# Side-chain chemistry at a minibinder interface with a DUF4365 protein

This site asks a binder to cover exposed hydrocarbon while also accommodating the hydroxyls, charges and backbone groups scattered among it. Burying hydrocarbon is generally favorable, but a polar group taken out of water needs a new partner. The surface, built mostly of helices and loops, belongs to a DUF4365 domain-containing protein from an unclassified Hyphomicrobium.

Target sequence: MVGSSCSHPNEEQMNTDHELTSIQKGRIAESLVASSLILASGGRLSPFTPLSDDCGIDLIVLDKETRRSLCIQVKSRIEKPPRPTVQFGVRKSSFRDDPNRFLLGVLFDPVNPALTTSWFIPMARVAVLGVEKSGTYAVMPAIASDSNDRYRTFRHDSARDLVVAIFEALNGAARPDEAGVSLSLGGC

The starting minibinder has 66 residues and three helices: MSDLEEVNKELAKLSDEEFEEFLKFFQKSVKDYLEKKGGKPNFYPYNVVQELFFKALKEFIEKIRQ

The two are predicted to dock like this:
Amino acid sequence: MVGSSCSHPNEEQMNTDHELTSIQKGRIAESLVASSLILASGGRLSPFTPLSDDCGIDLIVLDKETRRSLCIQVKSRIEKPPRPTVQFGVRKSSFRDDPNRFLLGVLFDPVNPALTTSWFIPMARVAVLGVEKSGTYAVMPAIASDSNDRYRTFRHDSARDLVVAIFEALNGAARPDEAGVSLSLGGC
Amino acid sequence: MSDLEEVNKELAKLSDEEFEEFLKFFQKSVKDYLEKKGGKPNFYPYNVVQELFFKALKEFIEKIRQ
Repeated sequence: MVGSSCSHPNEEQMNTDHELTSIQKGRIAESLVASSLILASGGRLSPFTPLSDDCGIDLIVLDKETRRSLCIQVKSRIEKPPRPTVQFGVRKSSFRDDPNRFLLGVLFDPVNPALTTSWFIPMARVAVLGVEKSGTYAVMPAIASDSNDRYRTFRHDSARDLVVAIFEALNGAARPDEAGVSLSLGGC
Repeated sequence: MSDLEEVNKELAKLSDEEFEEFLKFFQKSVKDYLEKKGGKPNFYPYNVVQELFFKALKEFIEKIRQ
């Protein structure tokens, strides 16, 4: 199961030996996101998993053509109608509002493990728009495709649209002039 | 019956080591697919990631049963 949310399943399917852990579900979600970014960018985006256990960074995404990168914390949920919102939380202990850090909230279809609906939110906006709860910042986007909530501008309804938004974040971020710009492969 | 639910049941049967090996196997399958198709974005069918994931799982399970 991608994400940690649980539908109201058959109780037999909750048996211990055959249930993915929350960690495994997160690893699957990261792998599906990475694959979707690779394919939707035609291989131009290259996602990496950090070797060390870095709080708040699940993927580092490199644009192979510009050598610019950004860091993503991935949170995932399975869509469970009829919920009006979905919640993604960022722990304050791992929160950094650096301009190259983003939250990616992904809502997976329970049948199709493809990246469809996502919210790509700069970390600085997570602290401003989110609700502070018990050591987390919680963002709660509306699920309906015709919603006009405070998270609407970060919403992407396809892997292609997400890839475009990632390129805009990579190439729209102000960098020092060319004389001062260095290749920042390690700049997350 | 959910295809994702069926996949999760199969993945839950893997050891922790096999699970991590499967994720690497799947990522390689994605890269191989991209190379064979010439890396053209927006021309992939909507369900390509789903198809590659299920295919990689089936192939991986067959590999480890030997």

All structures, and the direction of every shift in binding, are computed predictions that no measurement has confirmed. Each trial makes one change to the binder and is compared with the working design, meaning the best design so far.

## Helix 3 and the loop before it

What happens when Gln50→Leu puts a hydrocarbon side chain in helix 3 of the binder?

The calculation strongly disfavors it. In the starting design, Gln50 rests against the target's Asn112 and Pro113, whereas the leucine variant cannot be placed reliably on the target. Leucine is shorter, branched and nonpolar, so the loss of reach or of a polar tip may be responsible.

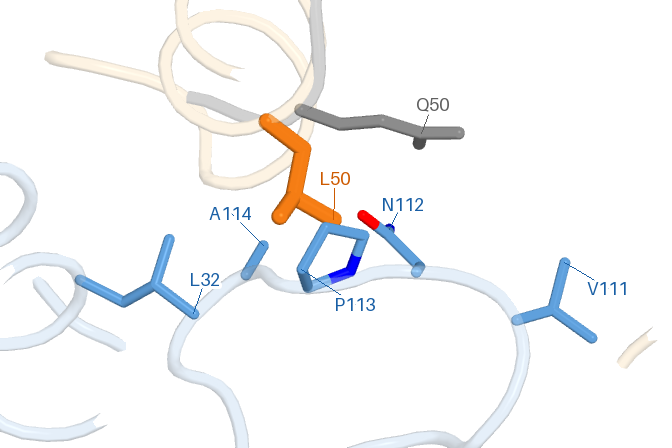
Gln50→Leu is overlaid on the earlier pose, with the old side chain gray, the new one orange and target residues, including Asn112 and Pro113, blue. Throughout, dashed lines are the polar contacts of just the one model drawn; the text follows the consensus of the predictions, so the two can differ.

How does a larger aromatic ring fare, with Tyr44→Trp in the loop before helix 3?

This change is disfavored. Tyr44 lies against the target's Leu39, and with tryptophan the modelled complex becomes uncertain. The double ring may fit poorly here, though there are no dependable new contacts to confirm that.

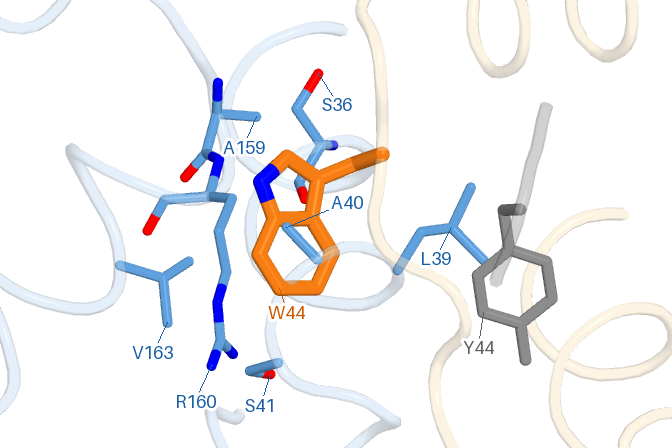
Tyr44→Trp is overlaid on the earlier pose near target Leu39, Ala159 and Arg160.

## Contact faces of the helices

What does Ala12→Gln do in helix 1?

It is strongly disfavored by the calculation. Ala12 sits against the target loop formed by His18, Glu19 and Leu20. The variant has no trustworthy placement, and one plausible reading is that a spot suited to a methyl group cannot house glutamine.

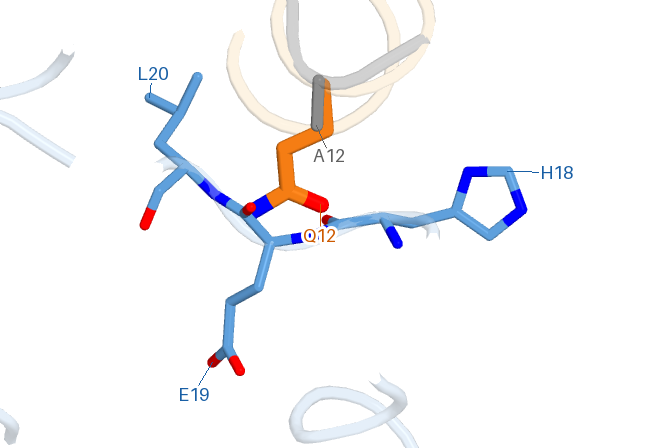
Ala12→Gln is overlaid on the earlier pose beside target His18, Glu19 and Leu20.

In the middle of helix 2, what follows from Gln27→Phe?

The calculation disfavors this by a wide margin. Gln27 hydrogen-bonds to the target's Ser31 and Ser35, and also to the backbone of Ser31. A phenyl ring cannot make those bonds, which probably explains why no convincing complex emerges.

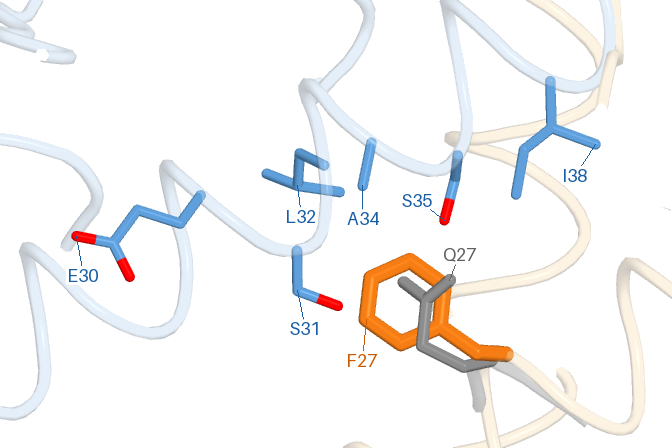
Gln27→Phe is overlaid on the earlier pose near target Ser31, Leu32 and Ser35.

What about Gln27→Glu, which swaps the amide for a carboxylate?

This too is strongly disfavored, and the binder's position is left in doubt. Glutamate has nearly the shape of glutamine, but it is charged and cannot donate a hydrogen bond. Together, the two trials suggest that the target's Ser31 and Ser35 suit a neutral partner able to both donate and accept.

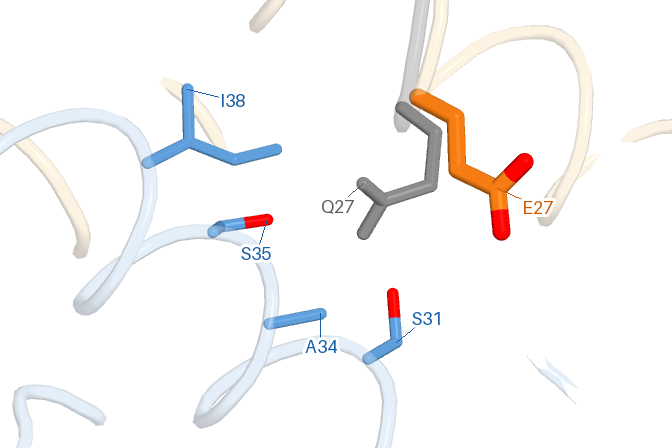
Gln27→Glu is overlaid on the earlier pose near target Ser31, Ser35 and Ile38.

Back in helix 3, how is Gln50→Ala judged?

Alanine is heavily disfavored. A methyl group is unlikely to cover the target's Asn112 and Pro113 as glutamine does, although the variant's structure is too uncertain to check. Taken with leucine, this points toward a long side chain with a polar end.

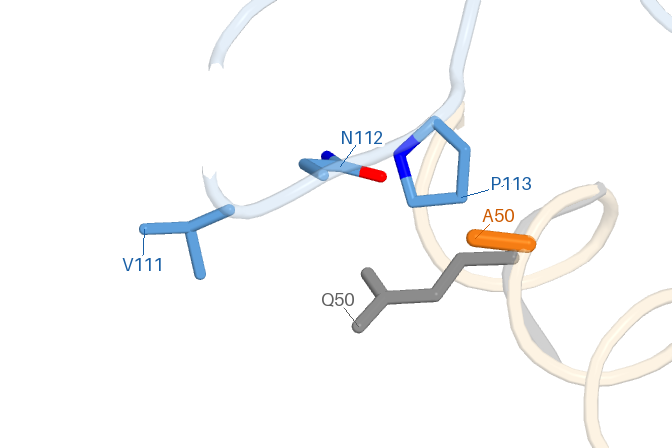
Gln50→Ala is overlaid on the earlier pose beside target Val111, Asn112 and Pro113.

## The ends of helix 2 and the adjoining loop

What is the effect of Pro41→Leu in the loop after helix 2?

The calculation strongly disfavors the change. Pro41 meets the target's Ser41 and Gly42, while the leucine variant finds no dependable position. Proline restricts its own backbone, so it may hold this loop in a shape that matches the target.

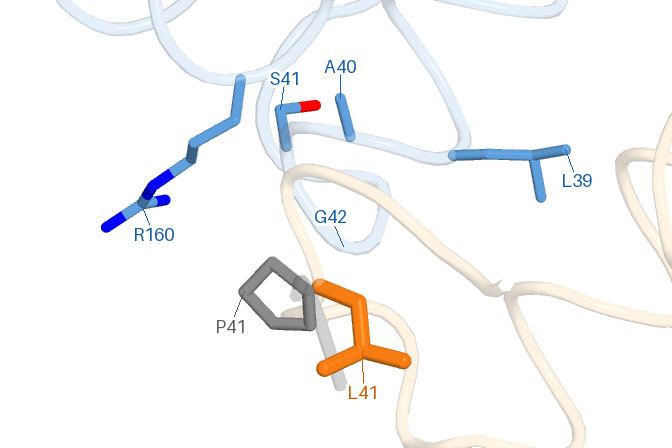
Pro41→Leu is overlaid on the earlier pose near target Ser41 and Gly42.

How does Leu34→Tyr, near the end of helix 2, compare with the working design?

It is disfavored by a large margin. Leu34 lies over the target's Gly42, where the absence of a side chain allows a close approach. Tyrosine's long, rigid ring may not suit that spot, but its contacts cannot be read from the uncertain complex.

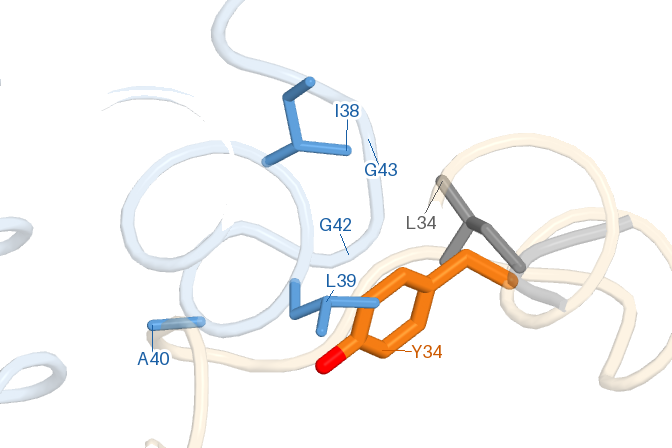
Leu34→Tyr is overlaid on the earlier pose near target Leu39, Gly42 and Gly43.

Toward the other end of that helix, what comes of Glu20→Gln?

The neutral amide is strongly disfavored. Glu20 forms a salt bridge with the target's Arg27, and the variant yields no reliable arrangement of the two chains. Because size hardly changes, the missing negative charge is the likely cause. The starting sequence is still the working design.

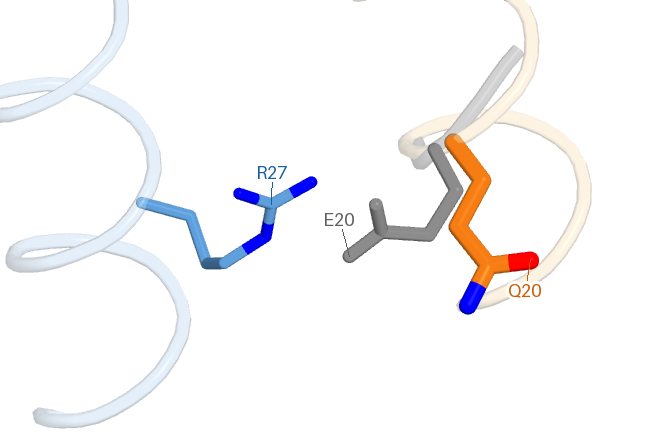
Glu20→Gln is overlaid on the earlier pose opposite target Arg27.

## The first turns of helix 1

What happens with Asn8→Ile in helix 1?

The calculation favors it, and Ile8 enters the working design. Both the old and the new side chain touch the target's Leu20, so the partner stays the same while the chemistry changes. Isoleucine presumably makes the better neighbor because it buries hydrocarbon against hydrocarbon without taking an amide out of water.

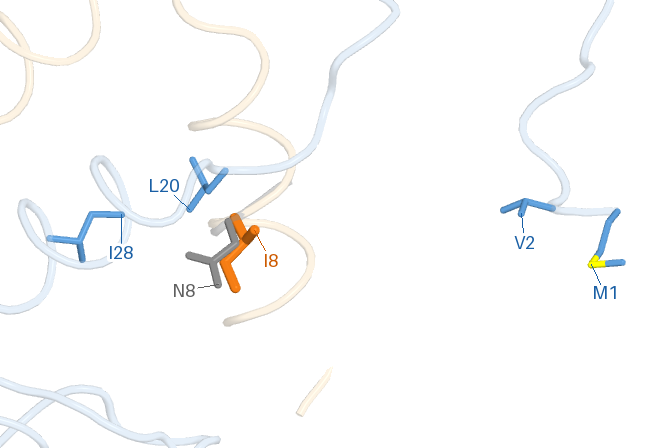
Asn8→Ile is shown with target Leu20 and Ile28.

One turn earlier, how does Leu4→Phe fare?

This change is favored and is carried forward alongside Ile8. In the working design, Leu4 leans on the target's Pro110. Phe4 keeps that contact, reaches target Leu32, Ile78, Phe108, Val111 and Pro113, and forms a hydrogen bond from its backbone to that of Pro110.

The larger ring appears to fill a hydrophobic hollow more completely than leucine does. Elsewhere, the binder's Val49 loses its contact with target Ser35.

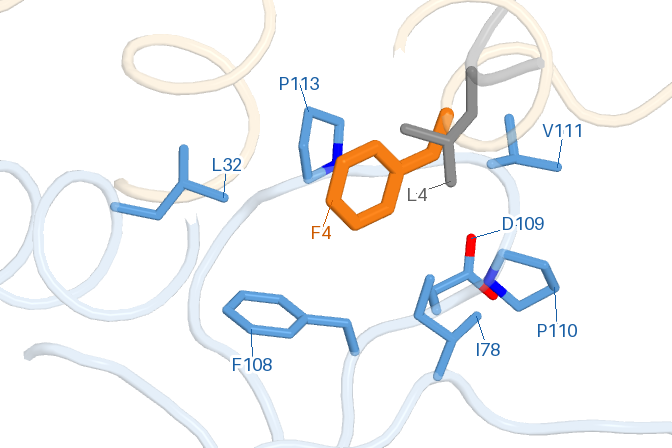
Leu4→Phe is shown among target Leu32, Ile78, Phe108, Pro110 and Pro113.

## The first turns of helix 3

What does Pro45→Phe do at the start of helix 3?

The calculation is essentially indifferent, so proline stays. Neither side chain keeps a steady hold on the target. Contacts do appear elsewhere, with binder Glu5 touching target Pro110 and bonding to its backbone, and binder Phe43 meeting target Arg160, but they bring no clear advantage.

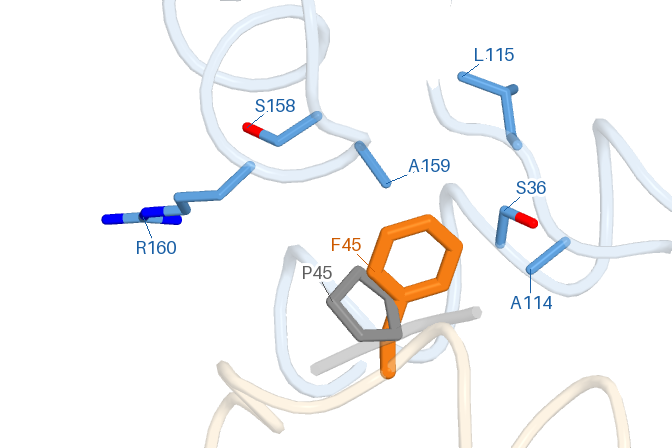
Pro45→Phe is shown near target Ala114, Ala159 and Arg160.

How is a bigger side chain received one turn along, with Val49→Phe?

It is disfavored by the calculation. Val49 only grazes the target's Leu32, Ser35, Ser36, Leu39, Pro113 and Ala114, and phenylalanine presses against them all. Binder Glu5 also engages target Pro110.

However, binder Phe26 loses target Ser31, and binder Leu34 loses target Gly43. The ring may win its own contacts by nudging helix 2 out of place.

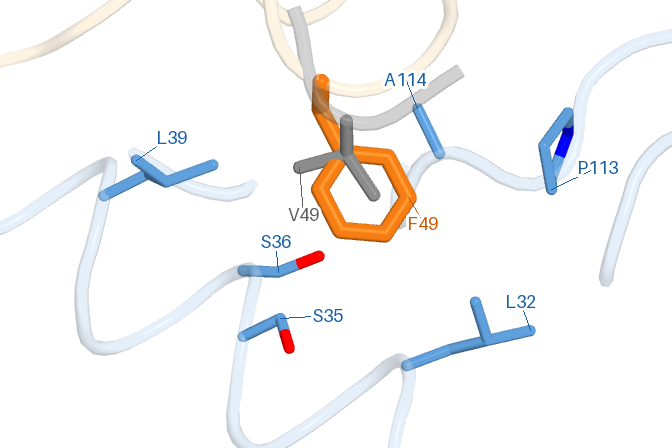
Val49→Phe is shown among target Leu32, Ser35, Ser36, Leu39 and Pro113.

And a smaller one, with Val49→Ala?

Alanine is also disfavored, so valine remains. Ala49 settles against the target's Ser35 and Ser36, and binder Val48 reaches target Leu39, but binder Gln27 loses its hydrogen bonds to target Ser31 and Ser35. Valine may act as a spacer, since both a larger and a smaller residue disturb the contacts of helix 2.

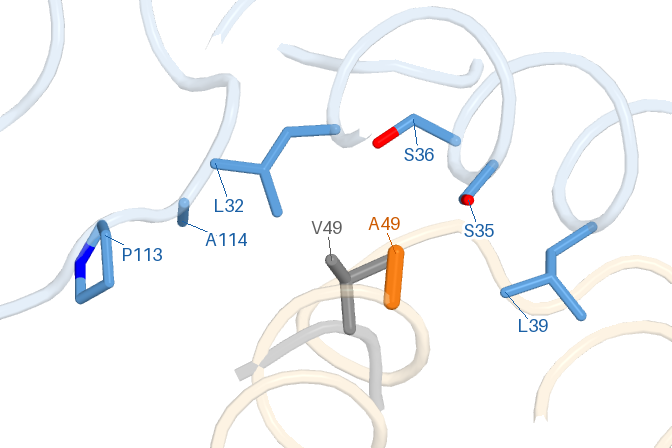
Val49→Ala is shown with target Ser35, Ser36 and Leu39.

## Along helix 2

What results when Leu34→Arg brings a positive charge to helix 2?

The calculation strongly disfavors it. In the working design, Leu34 now touches the target's Leu39, Gly42 and Gly43, none of which offers an opposite charge. The arginine variant cannot be positioned with confidence. As with tyrosine, a longer and more polar side chain seems ill suited to this patch.

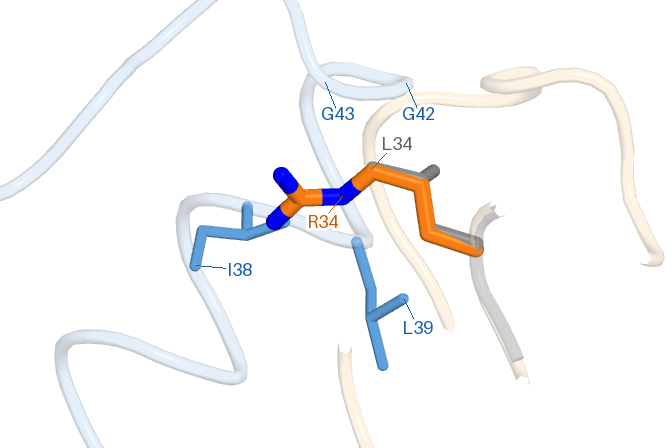
Leu34→Arg is overlaid on the earlier pose near target Leu39, Gly42 and Gly43.

How does Phe26→Ile, an exchange of one hydrophobic residue for another in mid-helix, turn out?

Isoleucine is heavily disfavored. Phe26 covers the target's Ser31, Leu32 and Ser35, whereas Ile26 merely brushes the serines. Binder Gln27 also loses its bond to the backbone of target Ser31, and binder Pro41 parts from target Gly42.

New contacts from binder Glu5 to target Pro110 and from binder Phe43 to target Arg160 do not compensate. The ring's reach and flat face probably matter as well as its hydrophobicity.

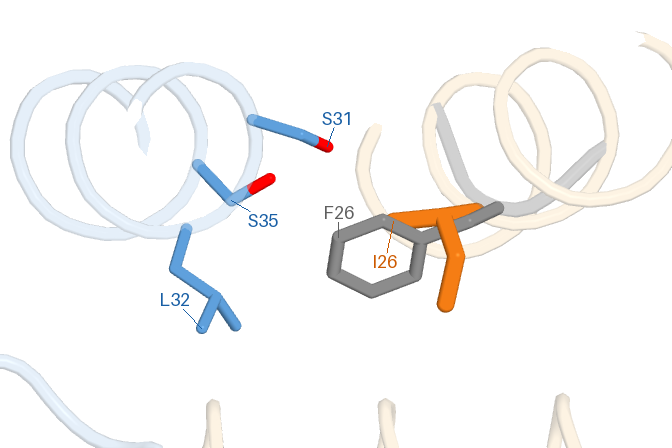
Phe26→Ile is shown against target Ser31, Leu32 and Ser35.

## Where helix 3 meets a target loop

What is the effect of Gln50→Glu in helix 3?

It is neither clearly favored nor disfavored, and the working design keeps glutamine. Glutamate rests on the same target residues, Asn112 and Pro113, while binder Glu5 gains a backbone hydrogen bond to target Pro110. Length and polarity seem to count for more than charge here, unlike at binder position 27, where the amide makes specific hydrogen bonds.

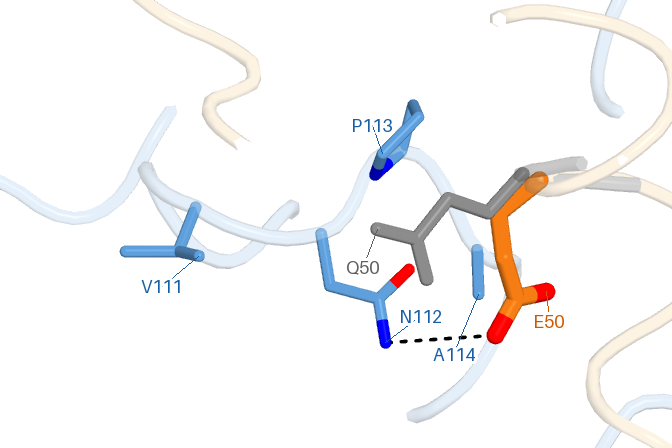
Gln50→Glu is shown beside target Asn112 and Pro113.

What follows from Tyr46→Asn, near the start of the same helix?

The calculation favors this change, and it joins the working design. Tyr46 makes only glancing contact with the target's Asn112, while Asn46 sits against target Ala114. Backbone hydrogen bonds appear between binder Glu5 and target Pro110, and between binder Asn42 and target Leu39, which also lie against each other. Binder Leu34 gives up target Gly43.

The smaller residue may let the neighboring binder loop settle closer. The Glu5 bond alone is an unlikely explanation, since it also appears in neutral and disfavored variants.

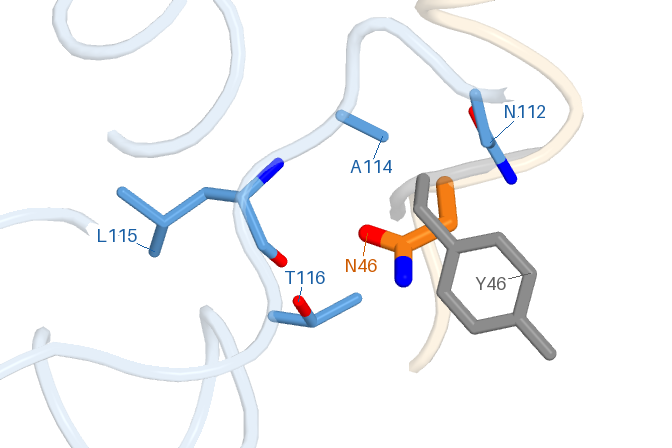
Tyr46→Asn is shown with target Asn112, Ala114, Leu115 and Thr116.

## The whole interface

The best design combines Leu4→Phe, Asn8→Ile and Tyr46→Asn. The calculation strongly favors it over the starting design, and its interface is predicted with confidence.

Final sequence: MSDFEEVIKELAKLSDEEFEEFLKFFQKSVKDYLEKKGGKPNFYPNNVVQELFFKALKEFIEKIRQ

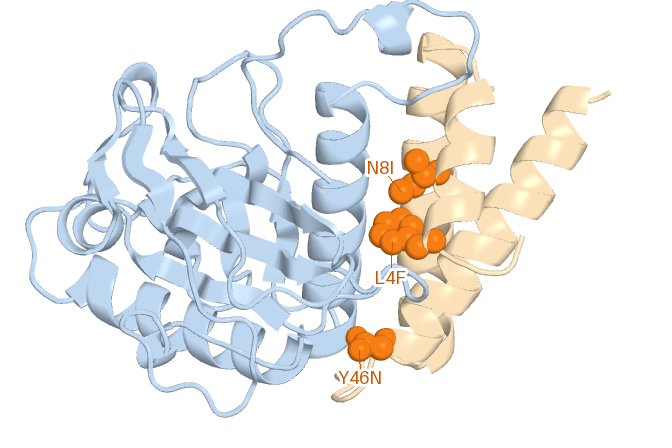
The final complex is shown with the target pale blue, the binder pale orange and the changed side chains Phe4, Ile8 and Asn46 as orange spheres.

On this target, the predictions favor hydrophobic side chains sized to their surroundings. In binder helix 1, that means an aromatic ring at position 4 for the hollow around target Leu32, Phe108 and Pro113, a branched hydrocarbon at 8 beside target Leu20, and a small residue at 12.

In binder helix 2, they favor a negative charge at position 20 opposite target Arg27, a phenyl ring at 26, a neutral amide at 27 for the target's serines, and leucine at 34. In the following loop and helix 3, the preferred binder residues are Pro41, Tyr44, a compact asparagine at 46, a medium-sized valine at 49, and either glutamine or glutamate at 50.

The predictions argue against removing the binder's charge at 20, putting a ring or a carboxylate at 27, and using aliphatic residues in place of Phe26 or Gln50. They also discourage added bulk at 12, 34, 41 and 44, and either enlarging or shrinking Val49, where closer local contact comes at the expense of contacts made by helix 2.